The target is the methylated-DNA-[protein]-cysteine S-methyltransferase DNA binding domain-containing protein from Alteromonadales.

Target sequence: MIKHVESLSETDKLTPAERIWHTVRLIPPGKVAAYGKIADLAGLPGRARYVGYCLRNLPDSLTLPWHRVLLSSGQIAFKAGTPQAIRQQALLENEHVRVSNNRVNLTEFGWQPSLDVLLHELVF

Starting nanobody binder, numbered sequentially along the chain: EVQLVESGGGLVQPGGSLTLSCAASGSTFSIKPMAWYRQAPGKKRELVAGILKSGYAAYMDSVKGRFTISRDNAKNSVYLQMNSLRAEDTAVYYCAAIVLTSGRKGKKLIYWGQGTLVTVSS

Predicted complex (target, then binder):
């Protein structure tokens, strides 16, 4: 028997790509997340490669902190020394995230959404 | 519609353990976020732990390291393993499901079970 129902929030139903973009937008400055974690938080477990696709195909009208998304090892996905890797490192360092050998320490800088974010902010 | 039935509450000594279970029925359990809340006498209901479809879980600070939320999507069940129980954990524990209503401008709703009483006392 349903005991009672409470309204938590009004929201729009989003496409899988929009859920991913929404989730990436929630990563705080100074924190990072692996592609697979973004997929999990967006309700798309196992879709880490799709997260990469969605970030490569951002609409021109969207600005997202794509630089905060890394491989599961903490490595920047672009090859070390390329202009893209250098730019991502600079963006991360501007937020006081240490990058060494094209890599970030996920234990130190990994985003762990709070309980409130988990239940109230994510769209899945 | 979602229906939630909790079980596993009871009386336990400080330092003891209990496992709470929540059986869910109705539509689409396997895609819903699930949570445990608790309400002590005279206090507001508080969020204790939550778990996503993927198994990603989060906890309130006072229970981290002592409580573990898990789910079995095949059995439409969610569990709360409570270890190292303390007197302040005494409360009615509620299973909850977070559901998005249909339509483009849906609402997030929270469905509650009846609750199960946990008493931690000598």
């Amino acid at each position: 028997m349903i005991k009672h129902v409470e309204s938590l929030s009004e929201t729009d139903k989003l496409t899988p790509a929009e859920r991913i973009w929404h989730t990436v937008r929630l990563i705080p400055p100074g924190k990072v997340a692996a592609y697979g974690k973004i997929a999990d938080l967006a309700g798309l477990p196992g879709r880490a490669r799709y997260v990469g696709y969605c970030l490569r195909n951002l609409p021109d009208s969207l600005t997202l902190p794509w630089h905060r998304v890394l491989l599961s090892s903490g490595q920047i996905a672009f090859k070390a020394g390329t202009p893209q890797a250098i730019r991502q490192q600079a963006l991360l360092e501007n937020e006081h995230v240490r990058v060494s050998n094209n890599r970030v320490n996920l234990t130190e800088f990994g985003w762990q959404p709070s309980l409130d974010v988990l239940l109230h902010e994510l769209v899945f | 519609e979602v229906q939630l039935v909790e079980s596993g509450g009871g009386l336990v000594q400080p330092g003891g353990s209990l496992t709470l279970s929540c059986a869910a029925s109705g539509s689409t359990f396997s895609i819903k976020p699930m949570a445990w809340y608790r309400q002590a006498p005279g206090k507001k209901r508080e969020l204790v732990a939550g778990i996503l479809k993927s198994g990603y879980a989060a906890y309130m600070d006072s229970v981290k390291g002592r409580f573990t939320i898990s789910r079995d999507n095949a059995k439409n069940s969610v569990y709360l393993q409570m270890n190292s129980l303390r007197a302040e954990d005494t409360a009615v524990y509620y299973c909850a499901a977070i559901v998005l209503t249909s339509g483009r401008k849906g609402k997030k709703l929270i469905y509650w079970g009846q609750g199960t009483l946990v008493t931690v006392s000598s």

All structures and changes in binding described here are computational predictions, and none has been confirmed by measurement.

Q: Does the nanobody's p.Tyr59Val variant retain less affinity for the target than its parent, the starting design?

A: No, it is predicted to retain about the same. In CDR2, Tyr59 only grazes the target's Leu115, as does valine, so the ring seems to contribute little. The starting design remains the parent.

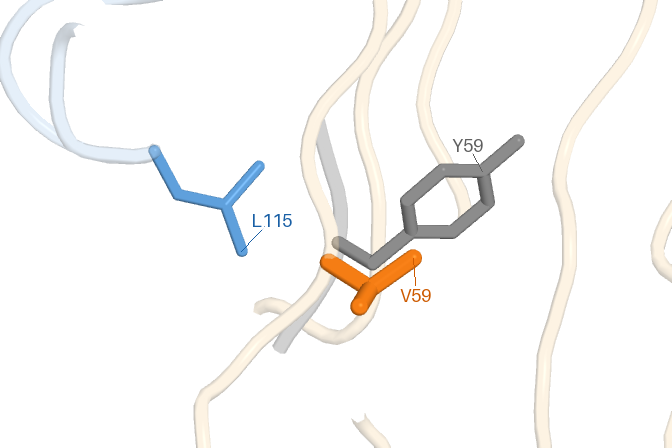
The p.Tyr59Val site beside target Leu115, with the old side chain in gray, the new one in orange and the target residue in blue. Each close-up shows one of several predicted models, with close polar atoms joined by dashes; the text counts only contacts that most of the models share.

Q: Does the p.Ala57Phe variant gain or lose affinity compared with the parent?

A: Neither; predicted affinity is essentially conserved. Despite its size, phenylalanine at this CDR2 position merely brushes target Leu118, just as alanine does. The binder's Tyr56 and Arg104 each lose a hydrogen bond to the target's backbone, at no evident cost. The substitution is set aside.

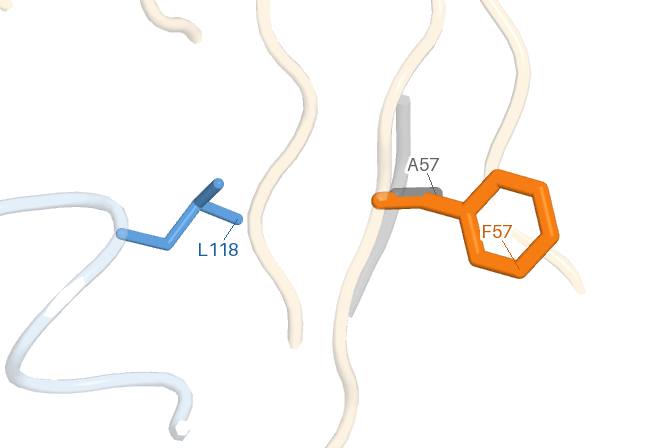
The p.Ala57Phe substitution beside target Leu118.

Q: What effect does p.Gly106Val have on affinity for the target?

A: Predicted affinity increases. Gly106 in CDR3 makes a backbone hydrogen bond with target Thr11. Valine keeps it and adds packing against target Lys13. Its branched side chain also favors an extended backbone, which may steady the pairing with the target's strand.

Elsewhere, the binder's Ile98, Leu100 and Lys105 pick up target Leu119, Phe124 and Glu10, respectively. Binder Tyr56 leaves target Leu41, and binder Arg104 loses a hydrogen bond to target Lys13. This variant becomes the parent.

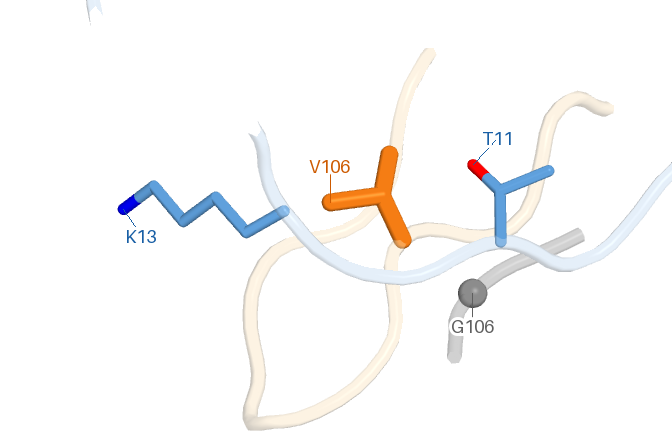
The p.Gly106Val substitution with target Thr11 and Lys13.

Q: How does p.Tyr111Phe alter the interaction between binder and target?

A: It leaves the predicted strength about the same. Tyr111 in CDR3 rests against target His4 and Val5, while phenylalanine keeps only the Val5 contact. Both the hydroxyl and the His4 contact therefore look dispensable. The parent keeps tyrosine.

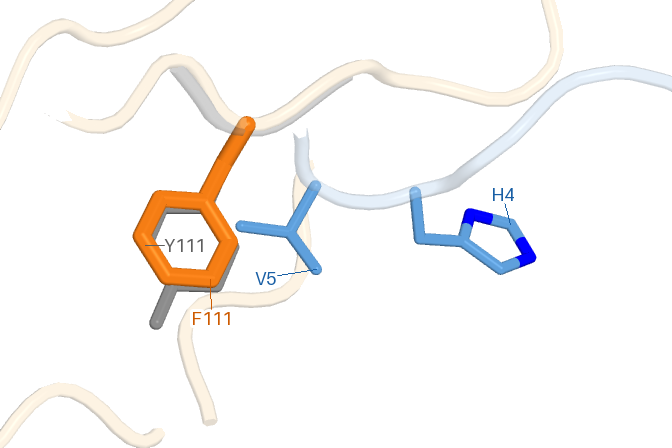
The p.Tyr111Phe substitution with target His4 and Val5.

Q: Is the p.Gly50Arg variant a better binder than the parent?

A: No, it is predicted to be a far poorer one. Gly50 in CDR2 lies just within reach of target Leu115 and Leu118. With arginine, the complex cannot be modelled reliably, so the new contacts are unknown. A long, charged side chain plausibly finds neither room nor a polar partner beside these leucines. Glycine stays.

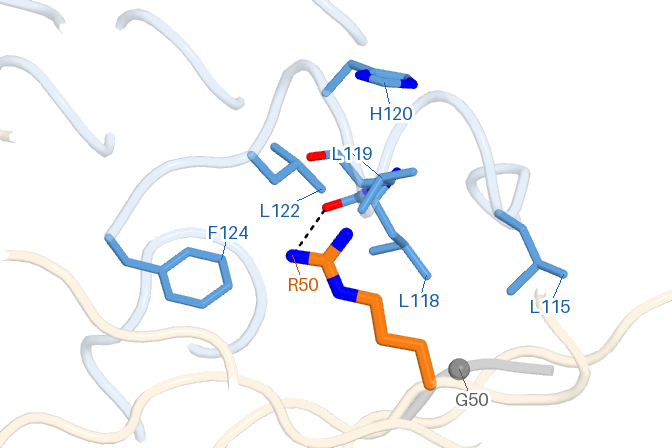
The p.Gly50Arg substitution with target residues including Leu115, Leu118, Leu119 and Phe124.

Q: Does the p.Leu100Thr variant retain less affinity than the parent?

A: No, its computed affinity is about the same. Leu100 in CDR3 leans on target Phe124, and the smaller, more polar threonine does too, suggesting that a full leucine is unnecessary. Binder Lys105 also gains contact with target Thr11, but the parent is unchanged.

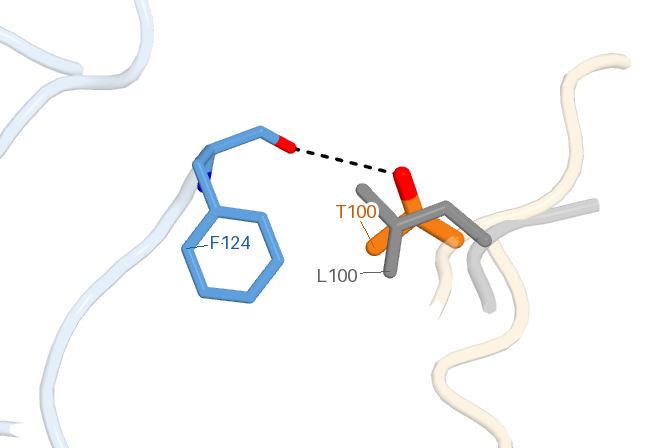
The p.Leu100Thr substitution beside target Phe124.

Q: Does the p.Tyr56Trp variant gain or lose affinity relative to the parent?

A: Neither; modelled affinity holds roughly steady. Tyr56 in CDR2 contacts target Lys37, Pro113 and Leu118, and hydrogen-bonds to that proline's backbone. Tryptophan keeps Lys37 but exchanges the rest for target Leu41.

Meanwhile, the binder's Lys32, Pro33 and Ile98 reach target Val123, and Pro33 leaves target Phe124. The gains and losses may cancel out, and tryptophan is not carried forward.

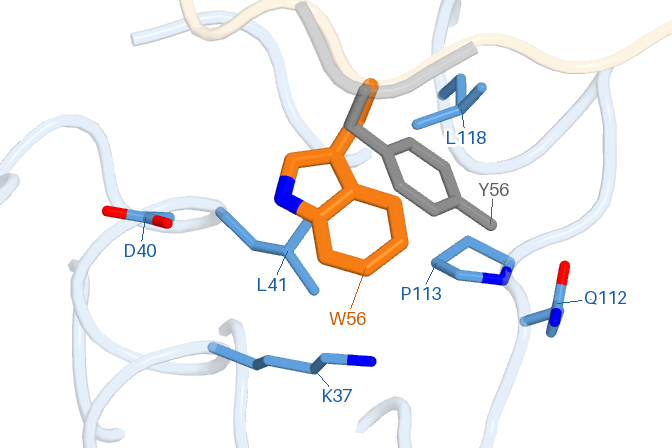
The p.Tyr56Trp substitution with target residues including Lys37, Leu41, Pro113 and Leu118.

Q: What does p.Tyr59Val do to affinity now that the parent carries Val106?

A: It has no discernible effect on predicted affinity. Either side chain again only skims target Leu115, consistent with a position at the margin of the interface. Tyr59 stays.

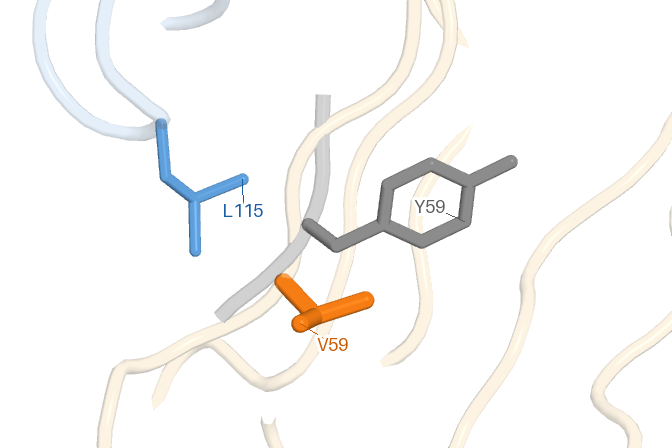
The p.Tyr59Val substitution beside target Leu115.

Q: How does p.Ser54Ala change the interaction with the target?

A: The interaction is predicted to strengthen. Ser54 in CDR2 scarcely meets target Asp40, whereas alanine packs against it. Neighboring binder Tyr56 lets go of target Pro113 and Leu118 to lie against target Asp40 and Leu41, moving its hydrogen bond to Asp40.

A methyl group may fit here without the cost of stripping water from a hydroxyl, though the tyrosine's new contacts could also contribute. This variant becomes the parent, carrying Ala54 and Val106.

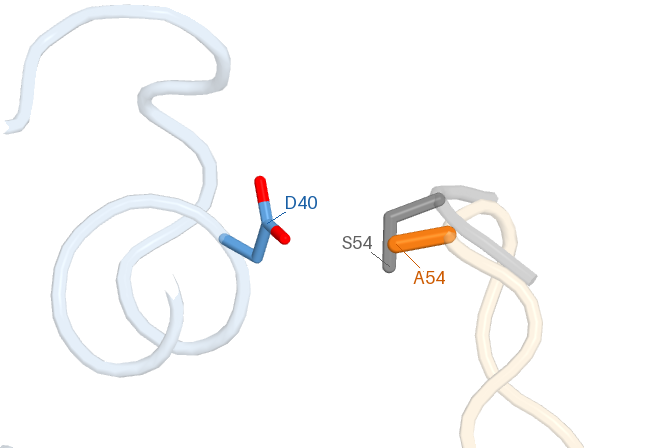
The p.Ser54Ala substitution beside target Asp40.

Q: Does p.Leu100Met make a better binder than the parent?

A: No, the two are predicted to be on par. Leucine sits against target Phe124, while the more flexible methionine hardly reaches it. Loosening this CDR3 contact apparently costs little. The parent keeps Leu100.

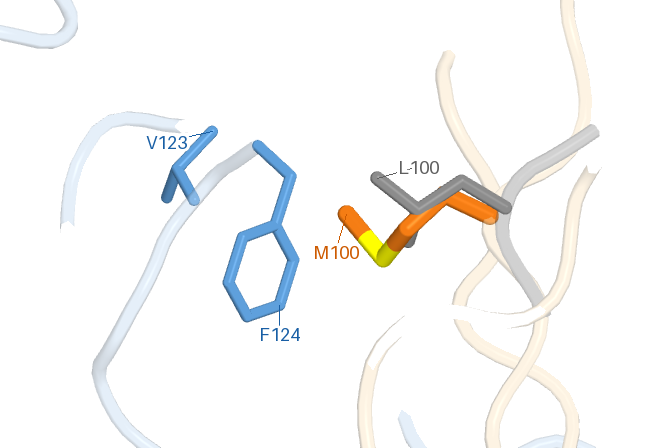
The p.Leu100Met substitution with target Val123 and Phe124.

Q: Does the p.Lys107Arg variant hold less affinity than the parent?

A: No, it is expected to hold about the same. Lys107 in CDR3 lies along target Glu10. Arginine preserves both the contact and the positive charge beside this acidic residue, which probably explains the tie. Lysine is retained.

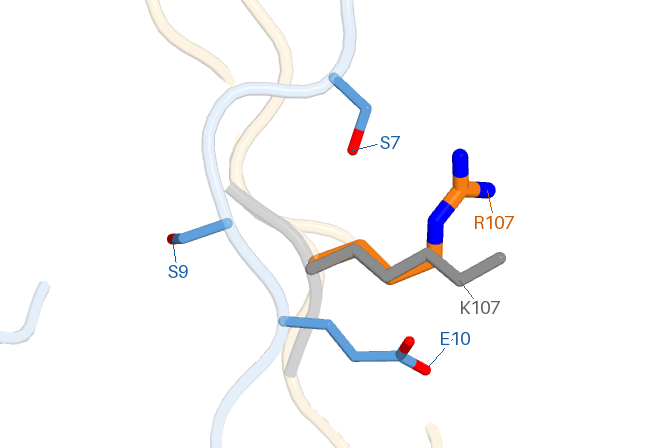
The p.Lys107Arg substitution with target Ser7, Ser9 and Glu10.

Q: Does the p.Tyr111Leu variant gain or lose affinity compared with the parent?

A: It is predicted to lose affinity. In this parent, Tyr111 packs against target Val5, and so does leucine, so the local contacts do not explain the drop. Elsewhere, binder Lys32 and Ile98 lose target Phe124 and Leu119, while binder Val2, Leu52 and Gln114 gain target Lys3, Leu41 and Met1, respectively.

Since phenylalanine is tolerated in an earlier parent, an aromatic ring here may help position CDR3. Tyrosine stays.

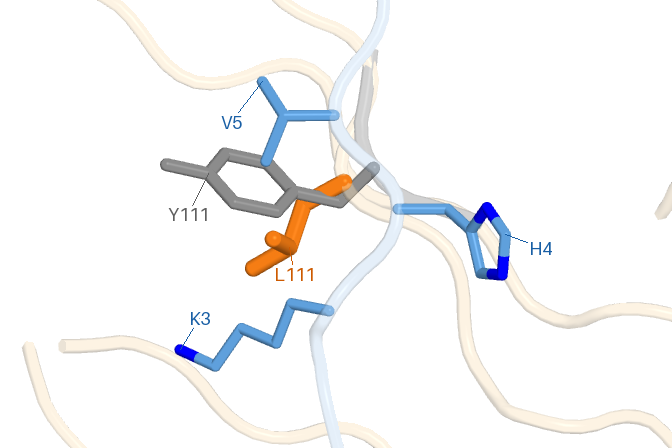
The p.Tyr111Leu substitution with target Lys3, His4 and Val5.

Q: What is the effect of p.Pro33Met on affinity?

A: Predicted affinity increases greatly. Pro33 in CDR1 contacts target Phe124, and methionine keeps that contact while extending to target Leu118. Its long, flexible, nonpolar side chain probably fills this hydrophobic patch more completely than the compact proline ring.

Binder Tyr56 also leaves target Asp40, settles against target Gln112 and Pro113, and recovers its hydrogen bond to the Pro113 backbone. Met33 joins Ala54 and Val106 in the new parent.

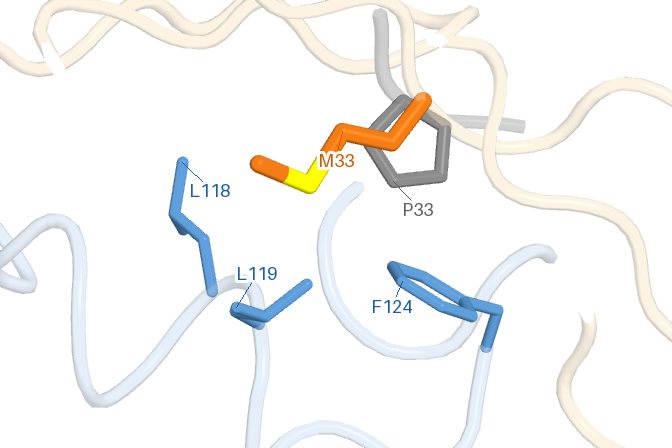
The p.Pro33Met substitution with target Leu118, Leu119 and Phe124.

Q: How does p.Ile110Leu alter the interaction with the target?

A: Its computed strength is essentially unaltered. At this CDR3 position, both isomers form a backbone hydrogen bond with target Glu6 and pack against target Glu6 and Leu8, so the branch point seems unimportant. Binder Trp112 adds a hydrogen bond from its backbone to target His4, without clear benefit. Ile110 is kept.

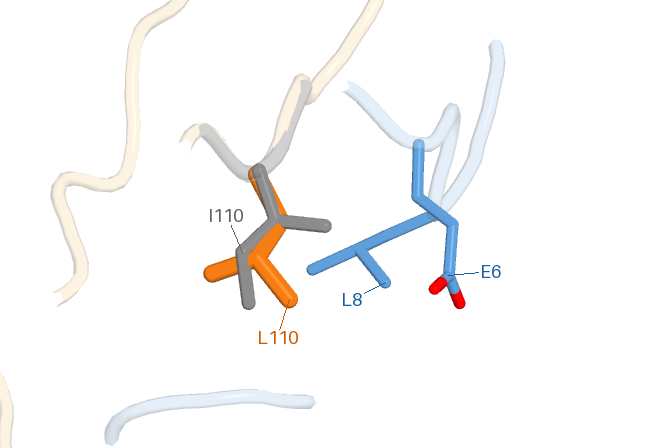
The p.Ile110Leu substitution with target Glu6 and Leu8.

Q: Is the p.Leu109Lys variant a better binder than the parent?

A: No, the predictions put them level. Leu109 in CDR3 touches target Val5 and Ser7. Lysine keeps only Val5, perhaps using its hydrocarbon stem in place of leucine. Binder Lys105 gains contact with target Thr11, while binder Arg104 loses its backbone pairing with target Lys13. The parent stands.

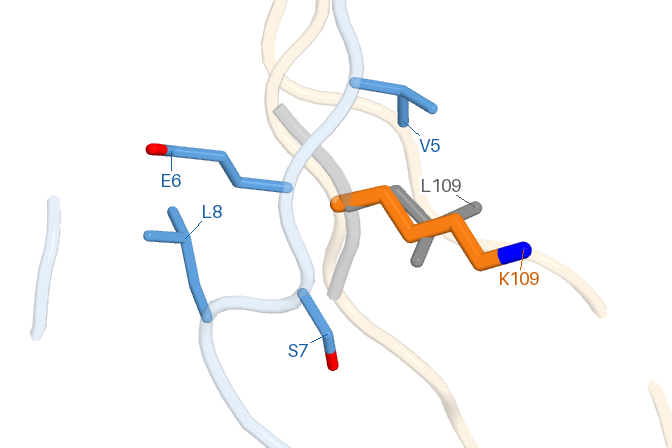
The p.Leu109Lys substitution with target Val5, Glu6, Ser7 and Leu8.

The best design overall is p.Pro33Met/p.Ser54Ala/p.Gly106Val. It is predicted to bind far better than the starting nanobody, and its interface is modelled with confidence.

Final sequence: EVQLVESGGGLVQPGGSLTLSCAASGSTFSIKMMAWYRQAPGKKRELVAGILKAGYAAYMDSVKGRFTISRDNAKNSVYLQMNSLRAEDTAVYYCAAIVLTSGRKVKKLIYWGQGTLVTVSS

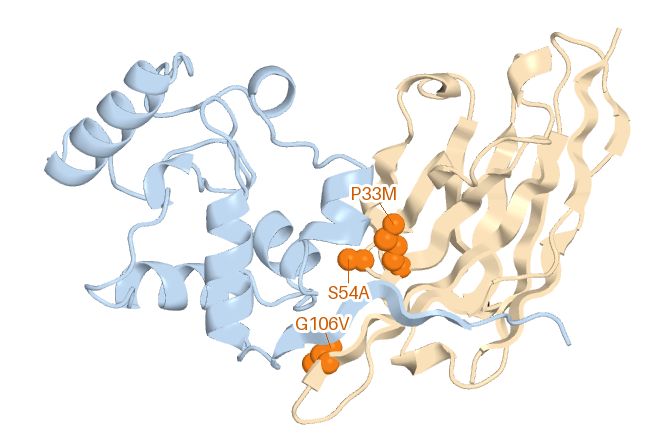
The whole final complex, with the target in pale blue, the binder in pale orange and its substituted Met33, Ala54 and Val106 side chains as orange spheres.

For this target, the predictions favor a binder that pairs with its N-terminal strand and covers its C-terminal hydrophobic patch. The pairing runs through backbone hydrogen bonds from binder Arg104, Val106, Lys108, Ile110 and Trp112 to the target stretch between His4 and Lys13. Along the binder's side, valine is favored over glycine at 106, and an aromatic ring over leucine at 111. There is more freedom at 107 (lysine or arginine), 109 (leucine or lysine) and 110 (isoleucine or leucine).

The patch, formed by target Leu115, Leu118, Leu119 and Phe124, is met by the binder's nonpolar Met33, Leu47, Leu52, Ala58, Ile98 and Leu100. Methionine's reach at 33 looks especially valuable, whereas 100 also accepts threonine or methionine. Nearby, the predictions favor alanine over serine at binder position 54, against target Asp40, and allow tyrosine or tryptophan at 56.

Changing the size of the marginal side chains at binder positions 57 and 59 brings no predicted gain. The changes to avoid are removing the ring at 111 and, above all, replacing the binder's Gly50 with a bulky, charged residue such as arginine beside the target's leucines.